# Redesigning an antibody Fv against a DUF86 domain-containing protein

The target is a DUF86 domain-containing protein from Mycolicibacterium.

Target sequence: MGLNSVQRERICGHLEFGVSRLRDLKASDVPSRAALENVDVLDAVLMKLQGAGESLHGVERAVNPKRKEDSKDPHYLDVRYPSEHWKGARHLRNIISHGYVTVDNDIVWDVIQNHVDGLIADMIAVIRDLSP

Starting Fv, numbered sequentially along each chain: VH: EVQLQQSGAELVKPGASVKLSCTASGFTLTSAFVHWVKQRPEQGLEWIGRILASVGSTRYDPKFQGKATITADTSSNSAYLQVSSLTSEDTAVYYCARGEWFGTFLAYWGQGTSVTVSS VL: DIQMTQTTSSLSASLGDRVTISCRASQDIVDDLNWYQQKPDGTVKLLIYYADSLNSGVPSRFSGSGSGTDYSLTISNLEQEDVATYFCQQGLILVWTFGGGTKLEIK

Predicted complex (target, then binder):
Amino acid sequence: MGLNSVQRERICGHLEFGVSRLRDLKASDVPSRAALENVDVLDAVLMKLQGAGESLHGVERAVNPKRKEDSKDPHYLDVRYPSEHWKGARHLRNIISHGYVTVDNDIVWDVIQNHVDGLIADMIAVIRDLSP
Amino acid sequence: EVQLQQSGAELVKPGASVKLSCTASGFTLTSAFVHWVKQRPEQGLEWIGRILASVGSTRYDPKFQGKATITADTSSNSAYLQVSSLTSEDTAVYYCARGEWFGTFLAYWGQGTSVTVSS
Amino acid sequence: DIQMTQTTSSLSASLGDRVTISCRASQDIVDDLNWYQQKPDGTVKLLIYYADSLNSGVPSRFSGSGSGTDYSLTISNLEQEDVATYFCQQGLILVWTFGGGTKLEIK
């Protein structure tokens, strides 16, 4: 059985929230890798990246409301809309929520510069496919 | 196709230095982390360090600090590992590898370069 | 530094067997655990990333599992081409560290 209309609407809502967080990140226009050495800048960036990762978990719960946080079952997005960005974004969210202060600023900078746009594009592609 | 092509085998004398190259094809070096990994004969893998080529930022395992120097040349799409003050303990195969999204795993590996330090 | 331990250094099995290789981290690594295959000719390939994600082009007979400090790689229906040394690696904290490797042979 495919997704019902309520599930499709909830999936799109979660993805729209994630896109909003990533667009806010781009709008903050972090000027350099060195700017991430300011803890307030870094924390704001990490919060937005974490929010995008949370939206991906929200999609999975909209597909299966009984899905547990630590489930190892296949993710709907990975199976139906394969993308290099899903696993990475979820993994970053897991690291941030674990509270590690060792998040590498070079990695954060690389994500901002090279991966946020692709993640936004993939999230939007799913929204478009699920919307009539 | 993403590939990392490494320079050929080296036979070098103790006390010298060697500079190994790793040339990328199928991607632009400025979009990636490049890592270097050492493997002594019949031993395991040892992470040396990495470079974020877009900004030239390097990180090293402290035990290779001063021994290894990682650089990149974006115009030749290549990364380099220089190993200085060579001893028999530097006899190893050296791999370059590309870090993928979030830089936590090594999705693409070069073929390895054998370095033999011999009197 | 995070220590990665593969207690089995070598393993012998028959074609068609199911084998499991274990890897233990000295602290919780938040599923930031990767598995690599090194063939006898020295070729190294990524098999599994983030504990259980299968890399593109890797046969489905390979699978990863575990969480926290305890992880494993399973090869079902062992084939001759699986003769290799298998390394786990944590990617959570620099310095990155590998397990000592598990050499798999066909008897």
């Amino acid at each position: 059985m495919g997704l019902n209309s309520v599930q499709r609407e909830r999936i799109c809502g979660h993805l729209e929230f994630g896109v909003s967080r990533l667009r806010d990140l781009k709008a903050s226009d972090v000027p350099s890798r060195a700017a991430l050495e300011n803890v307030d800048v870094l924390d704001a960036v990490l919060m937005k990246l974490q929010g995008a990762g949370e939206s991906l978990h929200g999609v999975e719960r909209a597909v299966n409301p009984k899905r547990k946080e630590d489930s190892k079952d296949p993710h709907y997005l990975d199976v139906r809309y394969p993308s290099e960005h899903w696993k990475g974004a979820r993994h970053l969210r897991n690291i941030i929520s674990h509270g590690y202060v060792t998040v590498d600023n070079d990695i954060v900078w690389d994500v901002i510069q090279n991966h946020v746009d692709g993640l936004i594009a993939d999230m939007i592609a799913v929204i478009r496919d699920l919307s009539p | 196709e993403v590939q990392l092509q490494q320079s050929g085998a080296e036979l070098v004398k103790p006390g010298a230095s060697v500079k190994l190259s790793c040339t990328a094809s199928g991607f632009t070096l400025t979009s990636a982390f490049v890592h270097w990994v050492k493997q002594r004969p019949e031993q395991g893998l040892e992470w040396i360090g990495r470079i974020l080529a877009s900004v030239g930022s390097t990180r090293y395992d402290p035990k290779f600090q001063g021994k290894a120097t990682i650089t990149a040349d974006t115009s030749s799409n290549s990364a380099y590992l220089q190993v200085s003050s060579l001893t028999s303990e530097d006899t190893a195969v050296y791999y370059c590898a590309r870090g993928e999204w979030f830089g936590t795993f090594l999705a693409y590996w070069g073929q390895g370069t054998s370095v033999t330090v011999s009197s | 530094d995070i220590q990665m331990t593969q207690t089995t250094s070598s393993l012998s099995a028959s074609l068609g067997d199911r084998v499991t290789i274990s890897c233990r981290a000295s602290q919780d690594i938040v599923d930031d655990l990767n598995w690599y295959q090194q063939k006898p000719d020295g070729t190294v390939k990524l098999l599994i990333y983030y504990a259980d994600s299968l890399n593109s082009g890797v046969p489905s007979r390979f699978s990863g599992s575990g969480s926290g400090t305890d992880y494993s790689l399973t090869i079902s229906n062992l084939e001759q081409e699986d003769v290799a040394t298998y390394f786990c690696q944590q990617g959570l904290i620099l310095v990155w560290t590998f397990g000592g490797g598990t050499k798999l042979e066909i008897k």

All structures and binding changes here are computed, not measured.

## Heavy-chain CDR1 and the CDR3 loops

Heavy-chain F33K + light-chain L92W is predicted to reduce affinity sharply relative to the start. Originally, heavy-chain F33 rests against target D106, I107 and D110, and light-chain L92 against target I95. The candidate cannot be placed reliably on the target, so contacts cannot explain the loss.

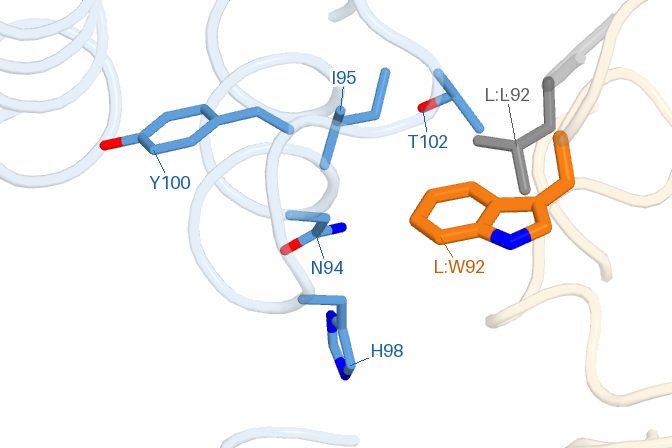
Light-chain L92W near target I95 and H98, with the old side chain gray, the new one orange and target residues blue. Dashes in these pictures mark polar contacts in a single prediction; the text follows the consensus of the predictions, so the two can differ.

The heavy-chain V55I + F102W + T104F mutant should bind more avidly than the start, and becomes the working design. Heavy-chain F102 touched target L92, I107 and V111; tryptophan gives up I107, adds G88, A89, H115 and L119, and hydrogen-bonds to H85. Heavy-chain F104 covers target H91, I95 and I107, where threonine only grazed H91, and heavy-chain I55 reaches target R33. Fuller burial of a largely nonpolar helical surface probably helps, though no replacement is isolated.

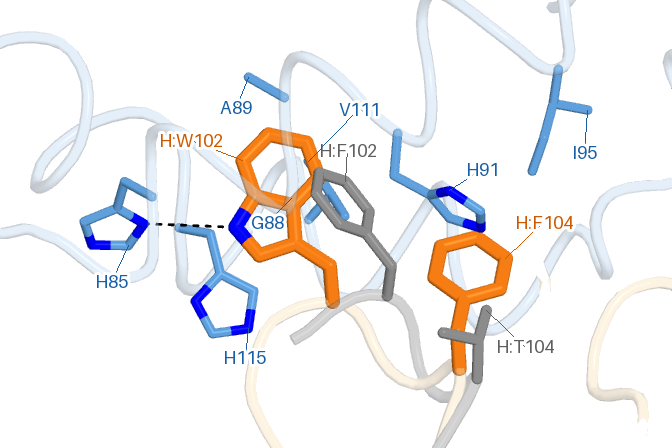
Heavy-chain F102W + T104F with target H85, H91, I95 and V111.

In the model, heavy-chain F33K + W102F + light-chain Y50F appears to compromise binding severely. Heavy-chain K33 keeps only target I107, forming no salt bridge with the nearby aspartates. Heavy-chain F102, lacking the indole NH, loses the bond to target H85, along with contact to H115 and L119. Light-chain F50 keeps the tyrosine's contacts, so suspicion falls on the heavy-chain pair.

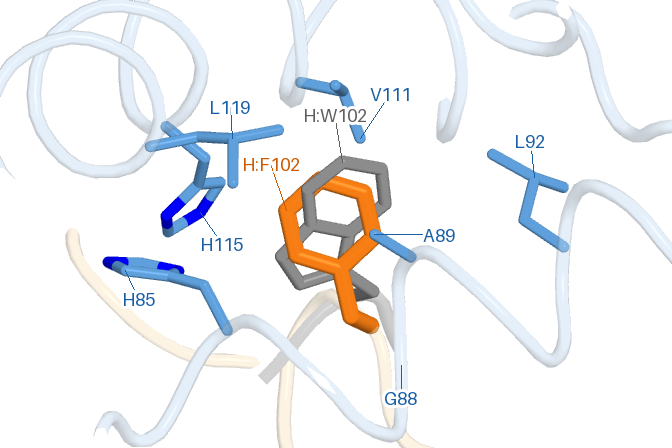
Heavy-chain W102F with target H85, H115 and L119.

## Light-chain CDR1 and the central helix

One would expect the light-chain V30K + D31L variant to bind far more weakly than the working design. Light-chain V30 lies against target N94, I95, H98 and Y100, whereas lysine retains only H98. Light-chain L31 finds no lasting partner, and light-chain D32 disengages from target H91. A long, charged side chain may fit this patch less well than compact valine.

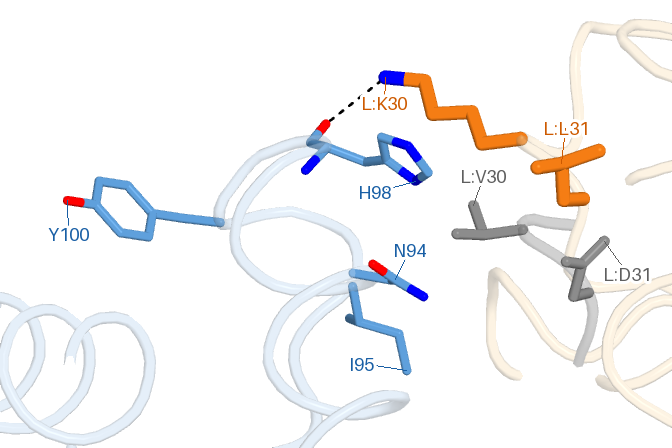
Light-chain V30K + D31L with target N94, I95, H98 and Y100.

For heavy-chain I55F + F104W, the prediction is poorer binding. Heavy-chain F55 still meets target R33, and heavy-chain W104 adds target L92 to the phenylalanine's contacts. Elsewhere, light-chain S53 gains a hydrogen bond to target K87, while the light-chain G66 backbone loses its bond to target K72. These contacts do not clearly explain the decline.

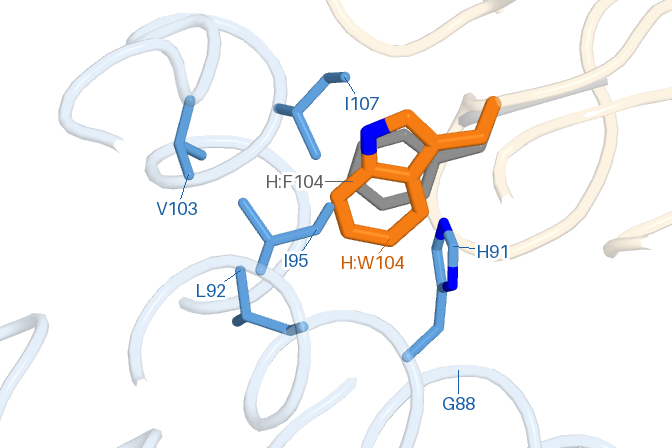
Heavy-chain F104W with target H91, L92, I95 and I107.

## Heavy-chain CDR2 and the acidic patch

Heavy-chain R50K + light-chain D28L is predicted to preserve affinity, and is not carried forward. Heavy-chain R50 forms salt bridges with target D104 and D106, while lysine keeps only D104. Light-chain D28 merely brushes target H98 and Y100, and leucine makes no stable contact. The bridge to target D106 seems dispensable in this setting.

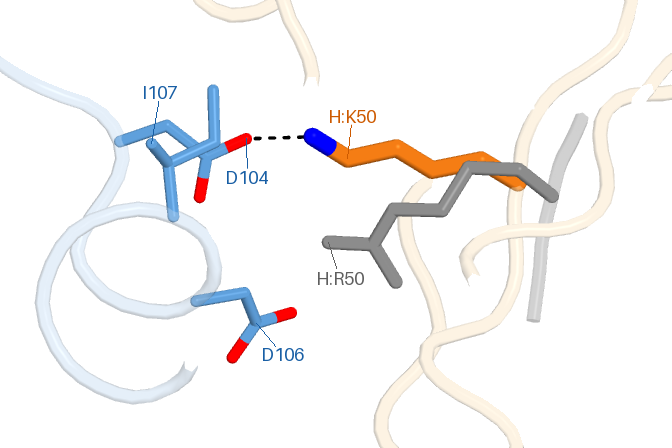
Heavy-chain R50K with target D104, D106 and I107.

The heavy-chain L52H + light-chain D28I + Y49E mutant is expected to bind much less avidly than the working design. Heavy-chain H52 leaves target D106 to hydrogen-bond with D110, which heavy-chain F33 no longer touches. Light-chain Y49 bonded to target E84 and leaned on K87; glutamate loses that bond and most of the packing, and may be repelled by E84. Light-chain I28 stays peripheral.

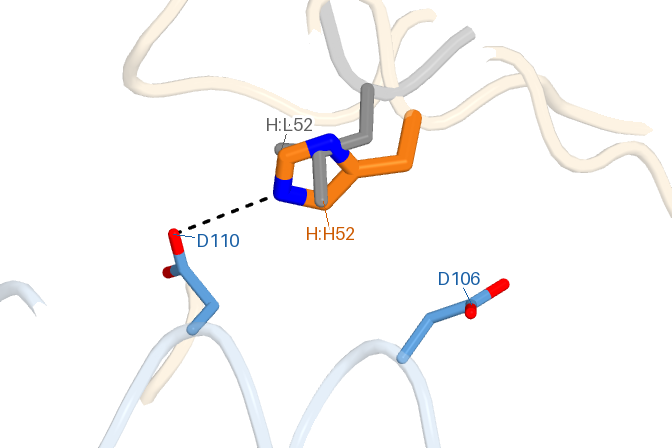
Heavy-chain L52H with target D106 and D110.

As modelled, heavy-chain L52F + light-chain V30A appears to weaken binding. Heavy-chain F52 extends from target D106 to W109 and D110. Light-chain A30 gains a backbone hydrogen bond to target N94 but loses valine's packing against N94, I95 and Y100. That loss may outweigh the added contacts, or the larger ring may itself fit poorly.

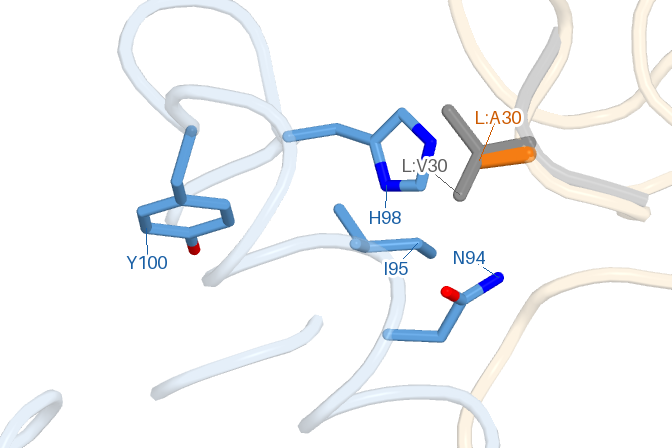
Light-chain V30A with target N94, I95, H98 and Y100.

## Heavy-chain CDR3 around target G88

One would expect heavy-chain G103L + light-chain D28L to bind more weakly than the working design. Heavy-chain G103 skims target I107, and leucine only skims G88. Light-chain D28L again finds no partner and was tolerated alongside heavy-chain R50K, which suggests the loop benefits from glycine's small size or flexibility.

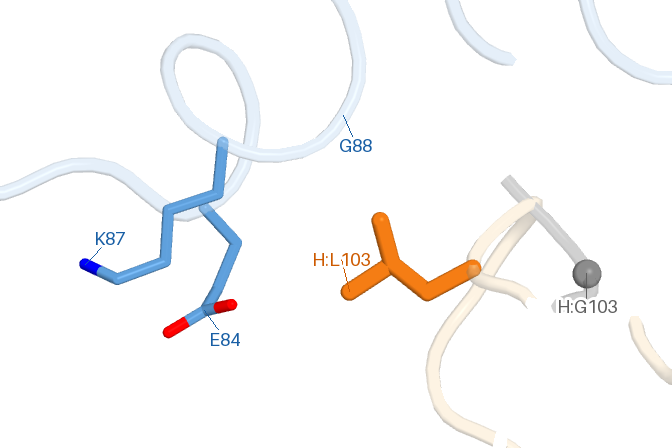
Heavy-chain G103L with target E84, K87 and G88.

With heavy-chain F104Y + light-chain D28Q + Y50G, computed binding is worse. Removing the light-chain Y50 ring abandons target K87, G88 and H91, and light-chain Q28 holds nothing. Heavy-chain Y104 loses target I95, while heavy-chain W102 slips from target A89, L92 and L119. The missing ring may help seat the neighboring heavy-chain loop.

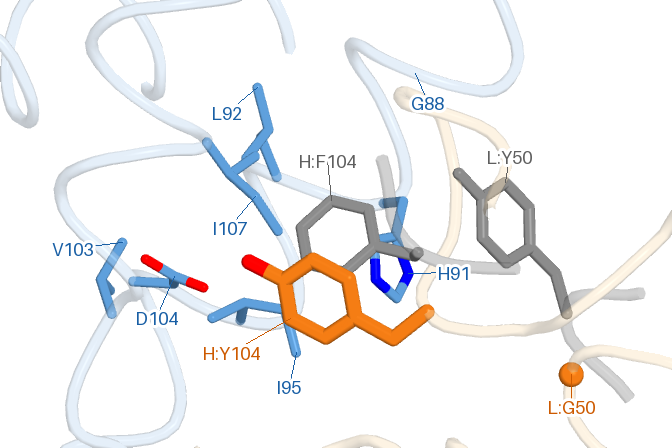
Heavy-chain F104Y + light-chain Y50G with target G88, H91, I95 and I107.

Heavy-chain L52V + W102Y is predicted to reduce affinity. Heavy-chain V52 touches target D106 as leucine does. Heavy-chain Y102 keeps target G88, V111 and H115 but loses A89, L92, L119 and the hydrogen bond to H85. Like phenylalanine, tyrosine seems too small to fill this site.

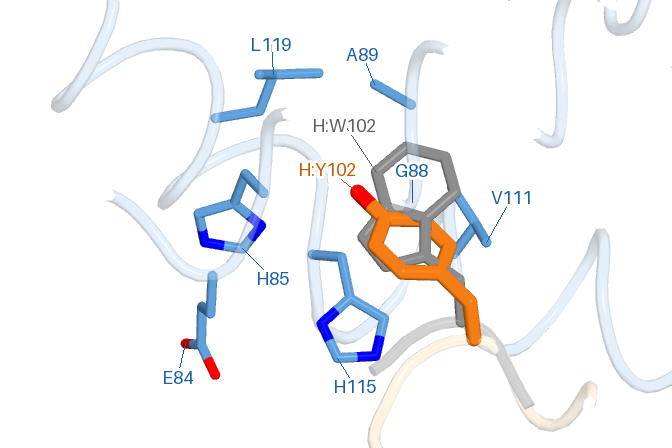
Heavy-chain W102Y with target H85, A89, V111 and L119.

## Light-chain loops around target H91

The light-chain D31S + Y50F mutant should bind much as the working design does, and is not kept. Light-chain S31, like the aspartate, hardly reaches target H91. Light-chain F50 loses target G88 but still covers K87 and H91, suggesting that the ring matters more than its hydroxyl.

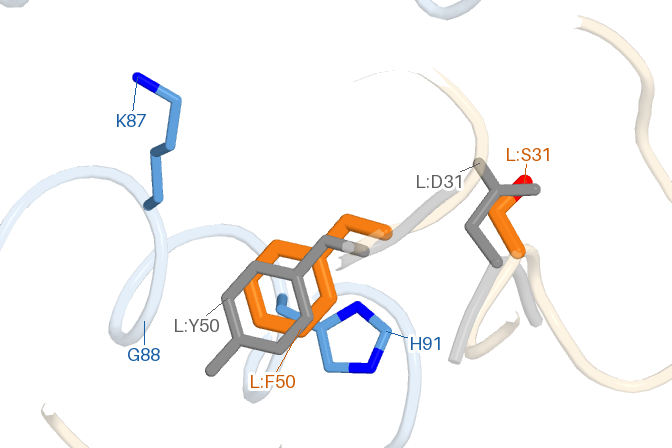
Light-chain D31S + Y50F with target K87, G88 and H91.

By the calculation, light-chain D31S + D32F appears to compromise binding greatly. Light-chain D32 had packed against and hydrogen-bonded to target H91, but the candidate yields no trustworthy complex for comparison. Since light-chain D31S was just tolerated, crowding by the new ring is a plausible cause.

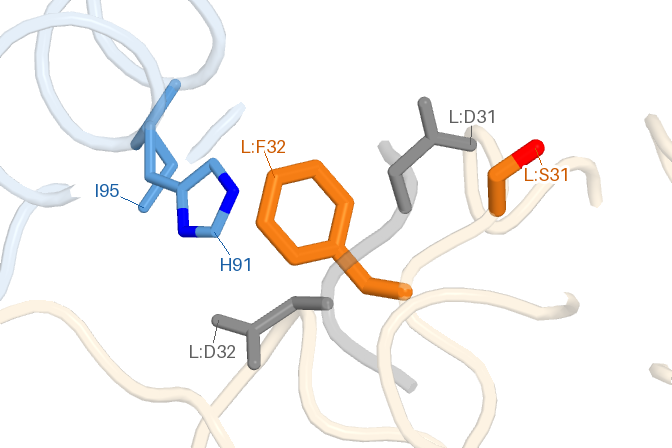
Light-chain D31S + D32F with target H91 and I95.

## The CDR3 loops and their neighbors

One would expect heavy-chain W101G + light-chain D52S to bind far more tightly, and it becomes the working design. Heavy-chain W101 lay against target E84 and H85; glycine instead makes a backbone hydrogen bond to target H115. Light-chain position 52 remains at the fringe of target K72. Shedding the bulky ring may let the loop settle closer, although the replacements are not tested apart.

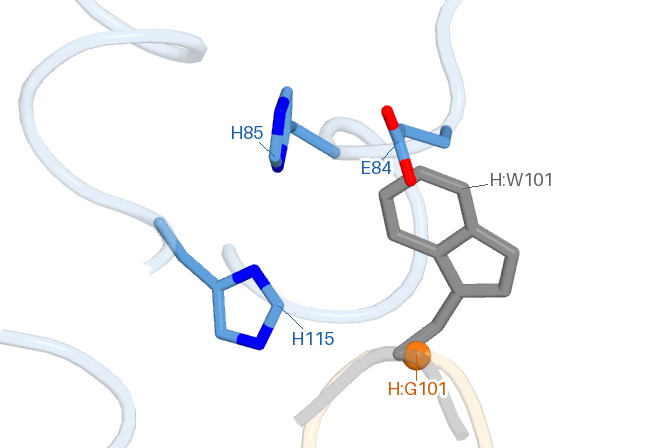
Heavy-chain W101G with target E84, H85 and H115.

For heavy-chain F104Y + light-chain L92V, predicted binding is about the same, and the working design stands. Heavy-chain Y104 keeps target H91, I95 and I107, and light-chain V92 keeps target I95. Tolerance of tyrosine here hints that light-chain Y50G drove the loss when the two appeared together, though the background has changed.

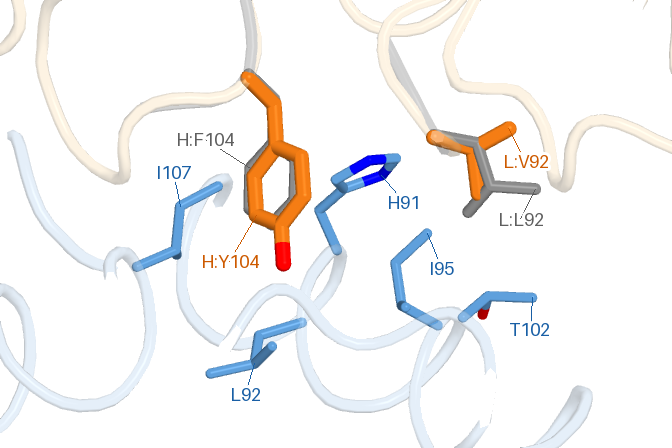
Heavy-chain F104Y + light-chain L92V with target H91, I95 and I107.

Heavy-chain S57L + light-chain D32G is predicted to enhance affinity, and both replacements are kept. Heavy-chain L57 trades serine's hydrogen bond to target D106 for packing, and heavy-chain R59 gains a salt bridge to that aspartate. Light-chain G32 gives up the bond to target H91 and scarcely touches it. The gain could come from the rearranged acidic patch or from extra room beside the histidine.

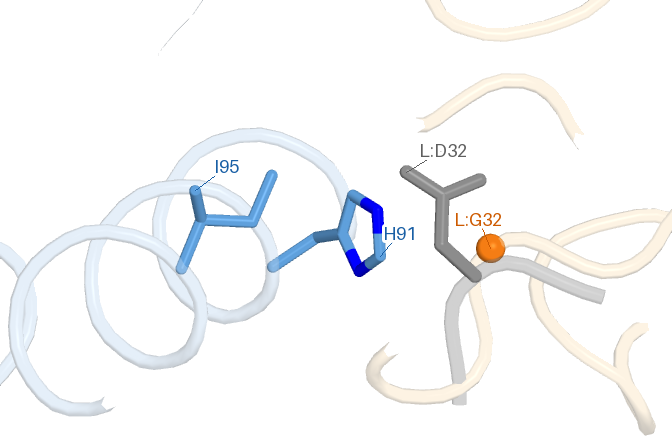
Light-chain D32G with target H91 and I95.

## The whole interface

The best design carries heavy-chain V55I + S57L + W101G + F102W + T104F and light-chain D32G + D52S. It is predicted to bind far better than the start, with a confidently modelled interface.

Final sequence: VH: EVQLQQSGAELVKPGASVKLSCTASGFTLTSAFVHWVKQRPEQGLEWIGRILASIGLTRYDPKFQGKATITADTSSNSAYLQVSSLTSEDTAVYYCARGEGWGFFLAYWGQGTSVTVSS VL: DIQMTQTTSSLSASLGDRVTISCRASQDIVDGLNWYQQKPDGTVKLLIYYASSLNSGVPSRFSGSGSGTDYSLTISNLEQEDVATYFCQQGLILVWTFGGGTKLEIK

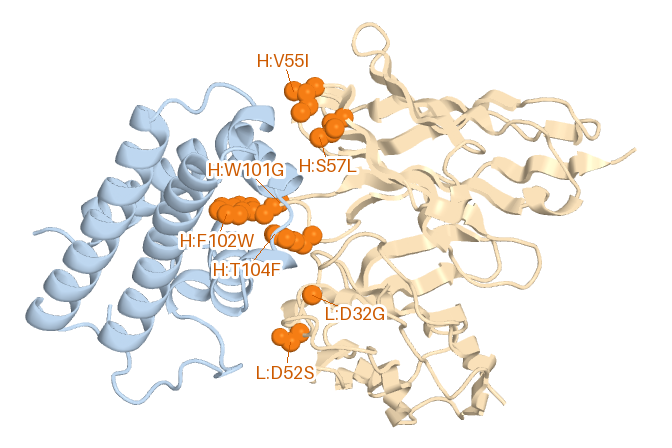
The final complex, with the target pale blue, the binder pale orange and side chains that differ from the start as orange spheres.

Because replacements come in groups, preferences at single positions are inferences. At the core, the predictions favor tryptophan at heavy-chain 102, between target H85, L92 and V111, and phenylalanine or tyrosine at heavy-chain 104, over target H91, I95 and I107. Glycine suits heavy-chain 101 and 103.

At the target's acidic patch, they favor heavy-chain F33, L52 and L57, with positive side chains at heavy-chain 50 and 59. Along the target helix from K87 to H98, they favor light-chain Y49 and V30, an aromatic ring at light-chain 50 and a small residue at light-chain 32.

They disfavor lysine at heavy-chain 33 or light-chain 30, glutamate at light-chain 49, smaller rings at heavy-chain 102, and bulk at heavy-chain 101 and 103 or light-chain 32.